# A minibinder against the PLAT domain of Clostridium novyi phospholipase C

The target was the PLAT domain of phospholipase C from Clostridium novyi.

Target sequence: NGLMVVIKTANEIAAGTDDYVYFGIERKDGTVQEWTLDNPGNDFEANQEDTYILKIKKPSIKFSDINRMWIRKANFTPVSDDWKVKGIKVIADGSVQYEKQINKWIHGNEKYYIN

Starting binder: NLYSLRKTQRRAAKIFKKRLKEGMAPKAAKKFIKAHTPIKRAFYKMLRGKASEKKIERLARLIKRLIKALKNTDDPKELERIFDEIFKEVKKLQ

Predicted complex (target, then binder):
Amino acid sequence: NGLMVVIKTANEIAAGTDDYVYFGIERKDGTVQEWTLDNPGNDFEANQEDTYILKIKKPSIKFSDINRMWIRKANFTPVSDDWKVKGIKVIADGSVQYEKQINKWIHGNEKYYIN
Amino acid sequence: NLYSLRKTQRRAAKIFKKRLKEGMAPKAAKKFIKAHTPIKRAFYKMLRGKASEKKIERLARLIKRLIKALKNTDDPKELERIFDEIFKEVKKLQ
């Protein structure tokens, strides 16, 4: 029982980012957890789908325990490497529990709530 | 082309971030960012306007020098020197 996210970057030349990207949750009990989204190779290339397996600090989490979810970018240099996100899927409890078409630019150090 | 330049630029950033995590000297890290930032800015300027194939090739060579330094140079003072030289060359292309 794990949490997994699948993120699609838009198919535009500058849509990708080399900034830091995080996925975060707030549980209904108020507990917050954030993960750095960093696989081998270049993450978030234009038109690329990236999959992240997220390790849970507590045993077993049900999707119903989650209150809020977000993606967050943090600038790596003084010049923001803005990121255009096409969509996200959140997989928990053995299936896709949440899916959103985003089609928006994530600017600067923006935190974007997907729900 | 711009796609190739962007991909190379992003590879340099990834290698730098790995080395930073491994304990890169702060002053050398600051100078990498100083050299890399105007290359990123130049890319966005070319994306918004007319791209020059000659300028793209020159910037790509400068990025490859950043990568080579990150992979092959341990001495933080030597890194500072290399990054300063690259910064000066990038400024000439602006």

All structures and binding outcomes here came from computation, and none was measured.

## The two helices facing the target's loops

The first mutant combined K7H and K17R in helix 1 with K40T in helix 2, and predicted affinity fell steeply. Binder K17 had hydrogen-bonded to the backbone of target D18 and lain against Y20 and F76, while binder K40 had hydrogen-bonded to target T77 and V79. Binder K7 had no stable partner. The mutant could not be placed reliably, so the loss of those lysine contacts was only a plausible cause.

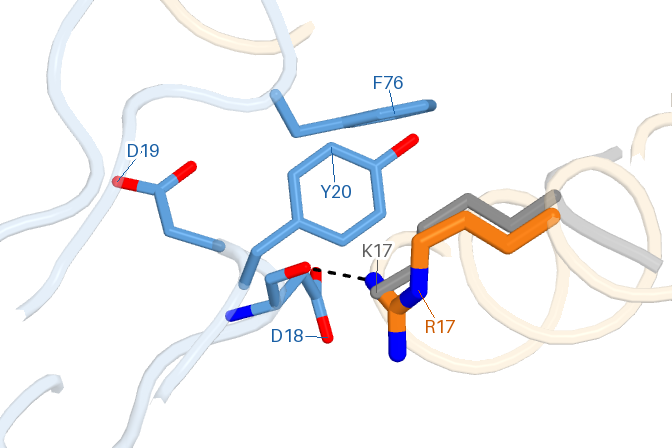
K17R near target D18, D19, Y20 and F76, with the old side chain gray, the new one orange and target residues blue. Each close-up shows one of several predicted models, with close polar atoms joined by dashes; a bond that most other predictions lack is treated as absent in the text.

With K7R, H36L and K68R, in helices 1, 2 and 3, predicted affinity rose far above that of the start. Binder positions 7 and 68 made no lasting contact before or after. Position 36 only grazed target F76 and T77, but binder K40 gained a salt bridge to target D81. Leucine may have suited the nearby aromatic ring better than histidine, though its effect was not isolated. This mutant became the baseline.

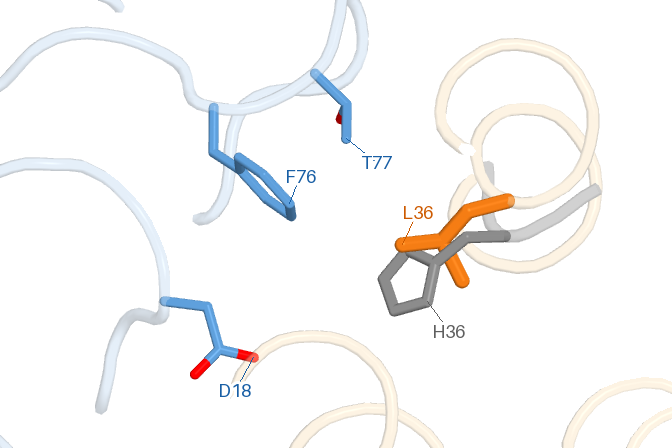
H36L beside target D18, F76 and T77.

L36H and P38A in helix 2, with A60I in helix 3, gave a poorer predicted binder. The restored histidine stayed at the fringe of target F76 and T77, and binder K40 lost its bridge to target D81. That fitted a preference for leucine at 36, although the other substitutions, both out of contact, could have acted through the fold.

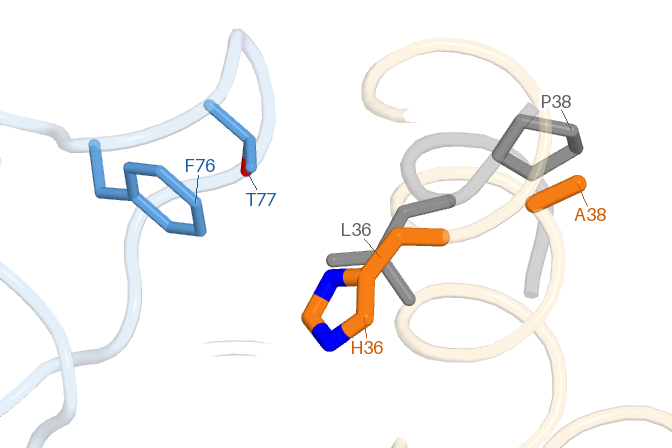
L36H and P38A, with target F76 and T77.

Next came R6K in helix 1, L36D in helix 2 and F87K in helix 4, which the calculation strongly disfavored. Binder R6 had engaged target D81 and the G16 backbone, but the mutant had no dependable binding orientation. Aspartate may have been repelled by this acidic surface, or replacing F87, which lay off the interface, may have disturbed the binder's own packing.

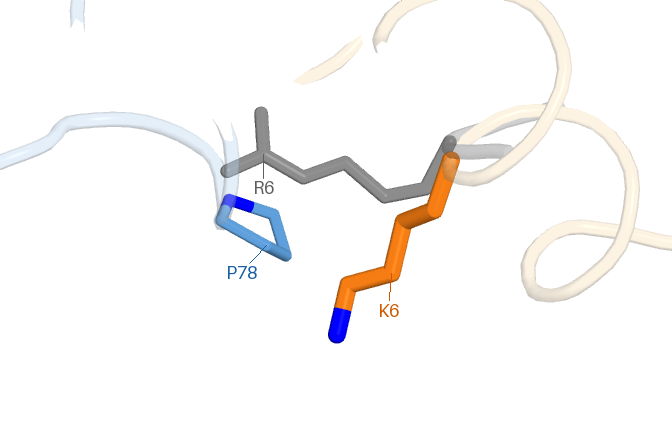
R6K with target P78, the old binder superimposed on the new pose.

## Around the interface's edge

A51V in a loop and D84E in helix 4 left predicted affinity about the same, and the baseline stood. Neither position engaged the target. Binder F43 and L47 lost touch with target A14 and I13, suggesting that this hydrophobic edge contributed little.

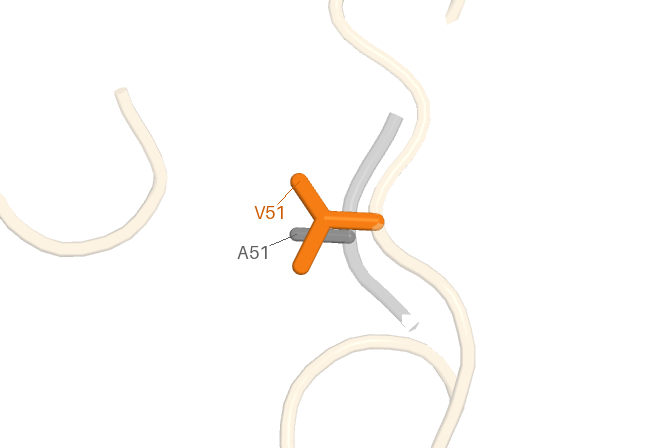
A51V, with no target residue near enough to draw.

K18R alone, in helix 1, made no appreciable difference to predicted affinity and was not kept. Neither side chain held a target contact. The salt bridge to target D18 passed from binder R10 to K40, with no evident net benefit.

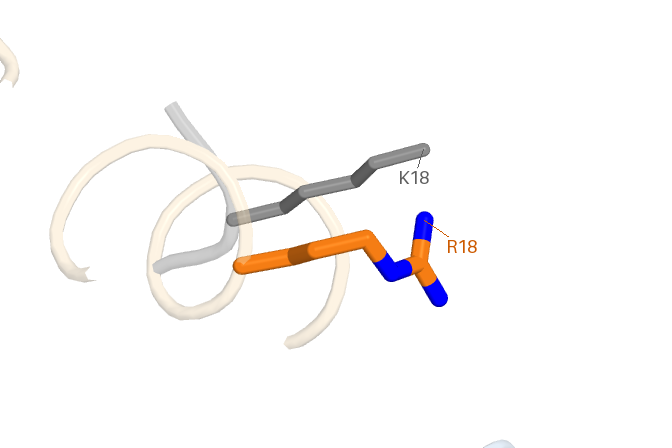
K18R, with no target residue within drawing distance.

## The acidic loops and the T77–D81 segment

R10K, in helix 1, increased predicted affinity slightly. The arginine had hydrogen-bonded to the backbones of target T17 and D43 and formed salt bridges with D18 and E45. Lysine gave up the bridges, kept the backbone bonds and added one to target F44. Binder R7, Q9 and K17 also gained hydrogen bonds, to target N42, D18 and D19 respectively. A compact ammonium group probably fitted among the backbone carbonyls better than a broad guanidinium. K10 joined the baseline.

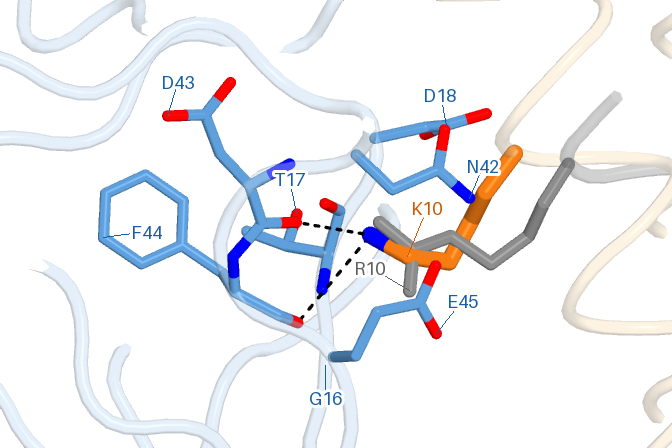
R10K among target G16–D18 and N42–E45.

A mutant carrying K21R in helix 1, with K40Q and L47Y in helix 2, was much less likely to bind, by the model. Binder R21 gained a salt bridge to target D38, and binder Y47 touched target A14 as well as I13. Glutamine at 40 kept the hydrogen bond to target T77 but lost the D18 salt bridge and the V79 backbone bond. Removing that charge was a likely cost, though it was not tested alone.

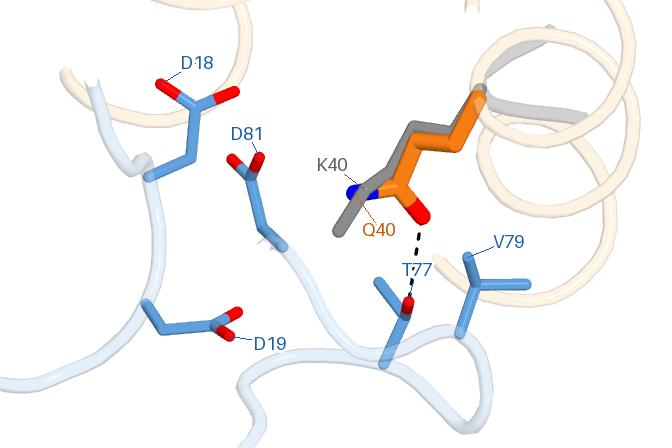
K40Q with target D18, D19, T77, V79 and D81.

Predicted affinity decreased when K10Q was paired with K40R. Binder R40 formed salt bridges with target D18, D19 and D81, whereas Q10, now neutral, lost its contacts with target E45 and the F44 backbone. The richer network at 40 either failed to offset the loss at 10 or was no improvement in itself.

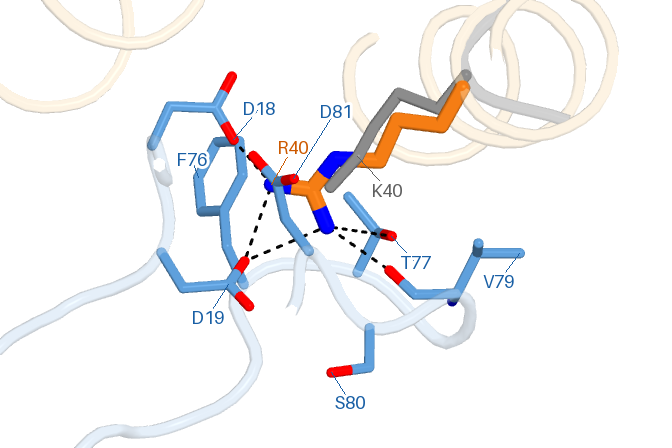
K40R amid target D18, D19, F76, T77 and V79–D81.

K14A and K21R, both in helix 1, produced a poorer predicted binder. Binder K14 had paired with target D38 and D43 and hydrogen-bonded to the N39 and G41 backbones. Alanine, short and uncharged, merely brushed that loop. Binder R21 again reached target D38, but apparently could not stand in for a lysine seated within the loop.

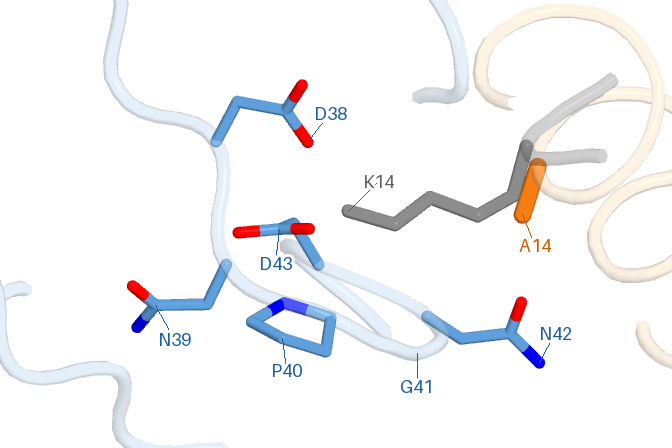
K14A against the target loop from D38 to D43.

When K10Y and K40H were made together, predicted affinity fell sharply. No trustworthy pose emerged, so the new contacts could not be read. Both lysines had donated hydrogen bonds to the target's backbone near acidic side chains, a job for which rigid, largely neutral rings seemed ill suited.

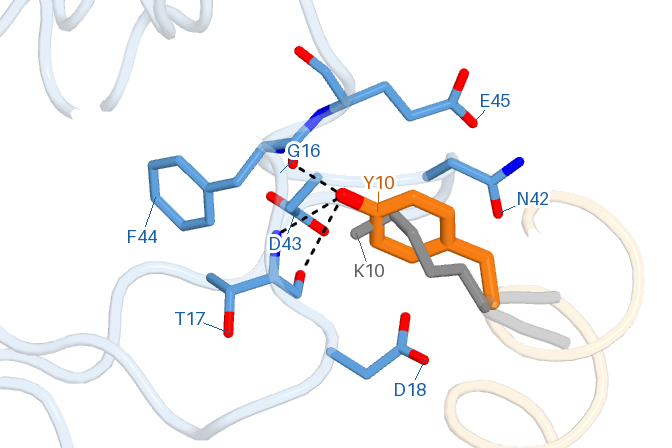
K10Y with target G16–D18 and N42–E45.

The calculation slightly disfavored K10R combined with E57K in helix 3 and I86T in helix 4. The latter positions stayed clear of the target. Arginine recovered its bridges to target D18 and E45, but the hydrogen bonds that binder R7, Q9 and K17 had gained alongside K10 disappeared. Arginine also reached the target F44 backbone here, so that bond alone could not explain lysine's advantage.

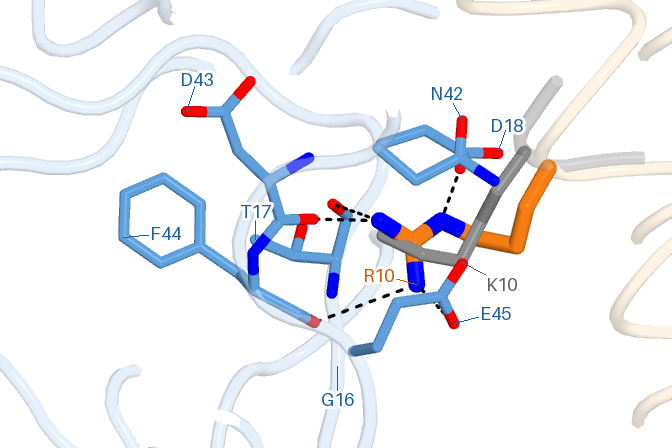
K10R near target T17, D18 and D43–E45.

Y3L and K10R in helix 1, with L36Y in helix 2, decreased predicted affinity. Binder position 3 still rested against target I13, and binder Y36 added a hydrogen bond to target D18. With arginine at 10, binder R7 and Q9 again lost their hydrogen bonds. The repetition pointed toward arginine without clearing the other substitutions, and the baseline kept K10.

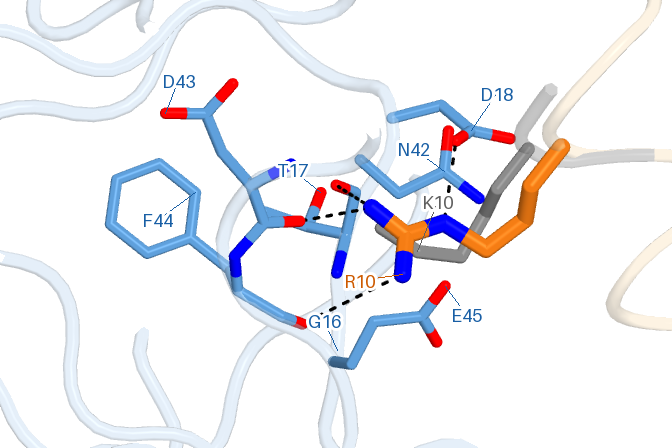
K10R between target G16–D18 and N42–E45.

## Helix 1, from target D81 to the D38–E45 loop

R6K in helix 1 and A42L in helix 2 yielded a slightly better predicted binder. Lysine kept the salt bridge to target D81 but lost arginine's bond to the G16 backbone. Binder position 42 remained out of contact, while binder T37 gained packing against target P78. These contacts did not clearly explain the gain or assign it to either substitution. Both were carried forward.

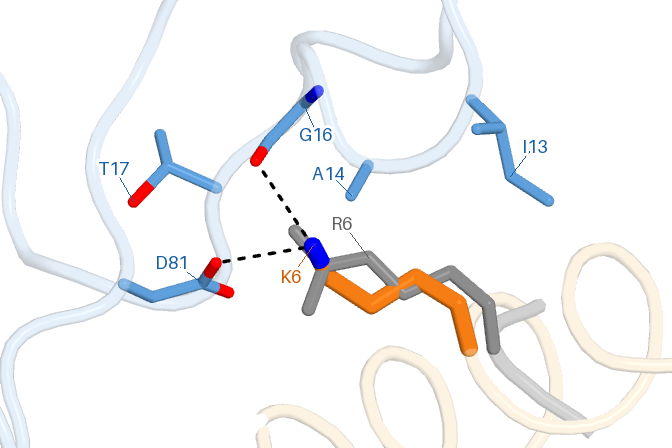
R6K with target I13, A14, G16, T17 and D81.

On this baseline K10R was made alone, and predicted affinity fell steeply. Lysine had hydrogen-bonded to the target T17 and D43 backbones and, in this background, formed a salt bridge with E45. Arginine bonded to the target D43 and F44 backbones and paired with D18, which binder K40 no longer bridged. This isolated the preference for lysine, probably a matter of shape since the charge was equal. The contacts left unclear why the gap was now so large.

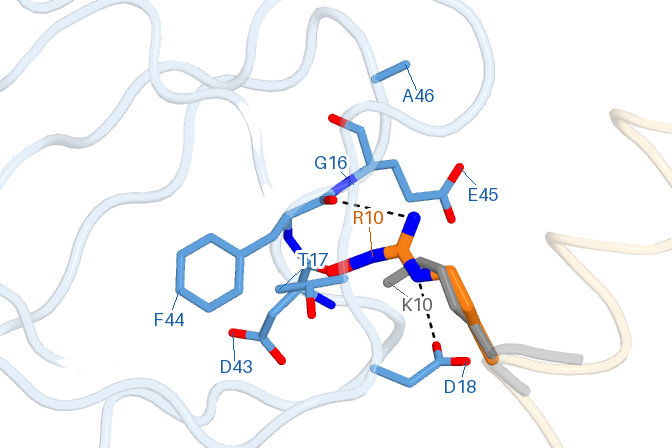
K10R beside target G16–D18 and D43–A46.

K18R was tried on the same baseline, and predicted affinity held roughly steady. The arginine skimmed target P40 and G41, where lysine had made no stable contact. The position appeared too peripheral to matter much, and the substitution was not retained.

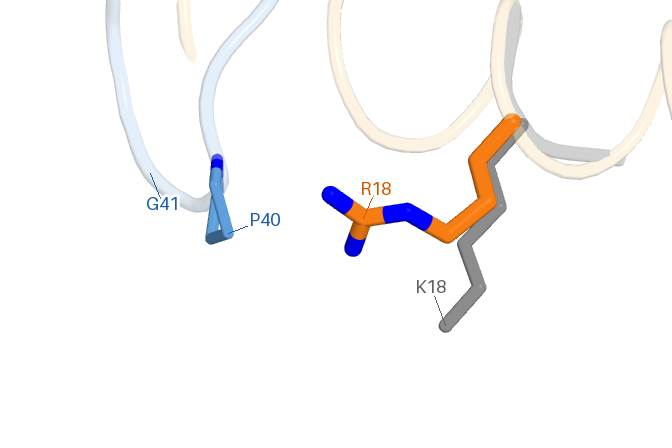
K18R next to target P40 and G41.

L2V and K14Y in helix 1, with R41L in helix 2, made binding much less likely in the model. Tyrosine lay against target P40 and G41 and kept the G41 backbone bond, but lost the N39 bond and the salt bridges to D38 and D43. Binder position 2 lost a glancing contact with target I13, and binder L41 settled against target V79. As with K14A, the missing charge was the likeliest cause, though it was not isolated.

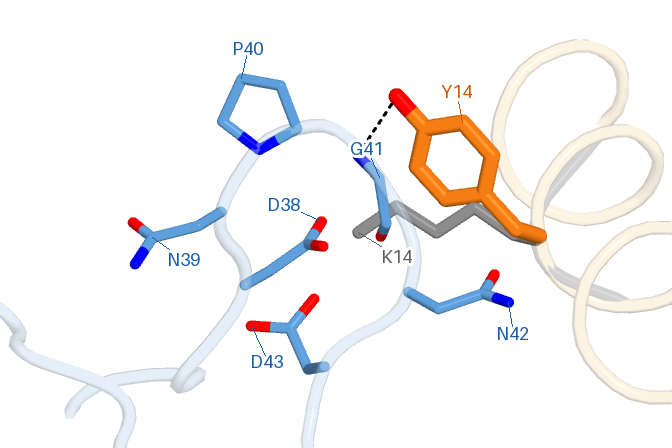
K14Y alongside target residues D38 through D43.

## The interface as a whole

The best design carried R6K, K7R, R10K, H36L, A42L and K68R. It was a far better predicted binder than the start, although its interface was modelled with only moderate confidence.

Final binder: NLYSLKRTQKRAAKIFKKRLKEGMAPKAAKKFIKALTPIKRLFYKMLRGKASEKKIERLARLIKRLIRALKNTDDPKELERIFDEIFKEVKKLQ

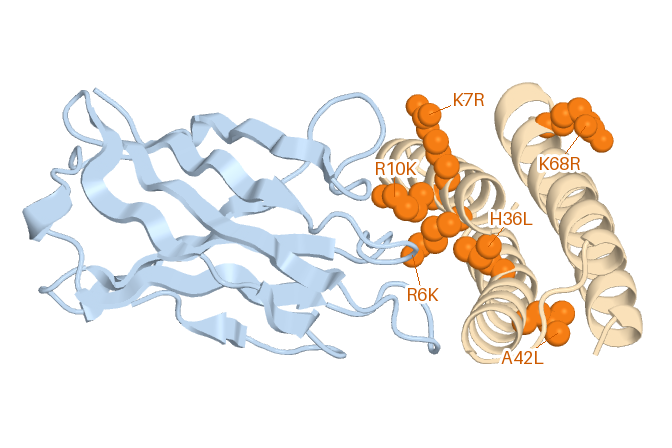
The final complex, with the target pale blue, the binder pale orange and side chains that differ from the start as orange spheres.

The predictions favored positive side chains that met both carboxylates and backbone carbonyls in the target's loops. Binder K10 sat between target T17, D43 and E45, and its advantage over arginine was the best-isolated result. Binder K14 held the target's D38–D43 loop, and binder K40 linked target D18 and D19 to T77 and V79. Binder K17 bonded to the target D18 backbone, while either lysine or arginine at 6 reached target D81.

Beside these charges, the favored design surrounded target F76 with nonpolar binder residues A13, F16, F32 and L36. Of these, only 36 was varied, and mutants with leucine there fared best.

The calculations argued against arginine at 10, against neutral or aromatic replacements at 10, 14 and 40, and against an acid at 36, although all but the first rested on combined substitutions. Extra salt bridges were no guarantee of higher predicted affinity, which seemed to depend more on keeping these lysines well seated.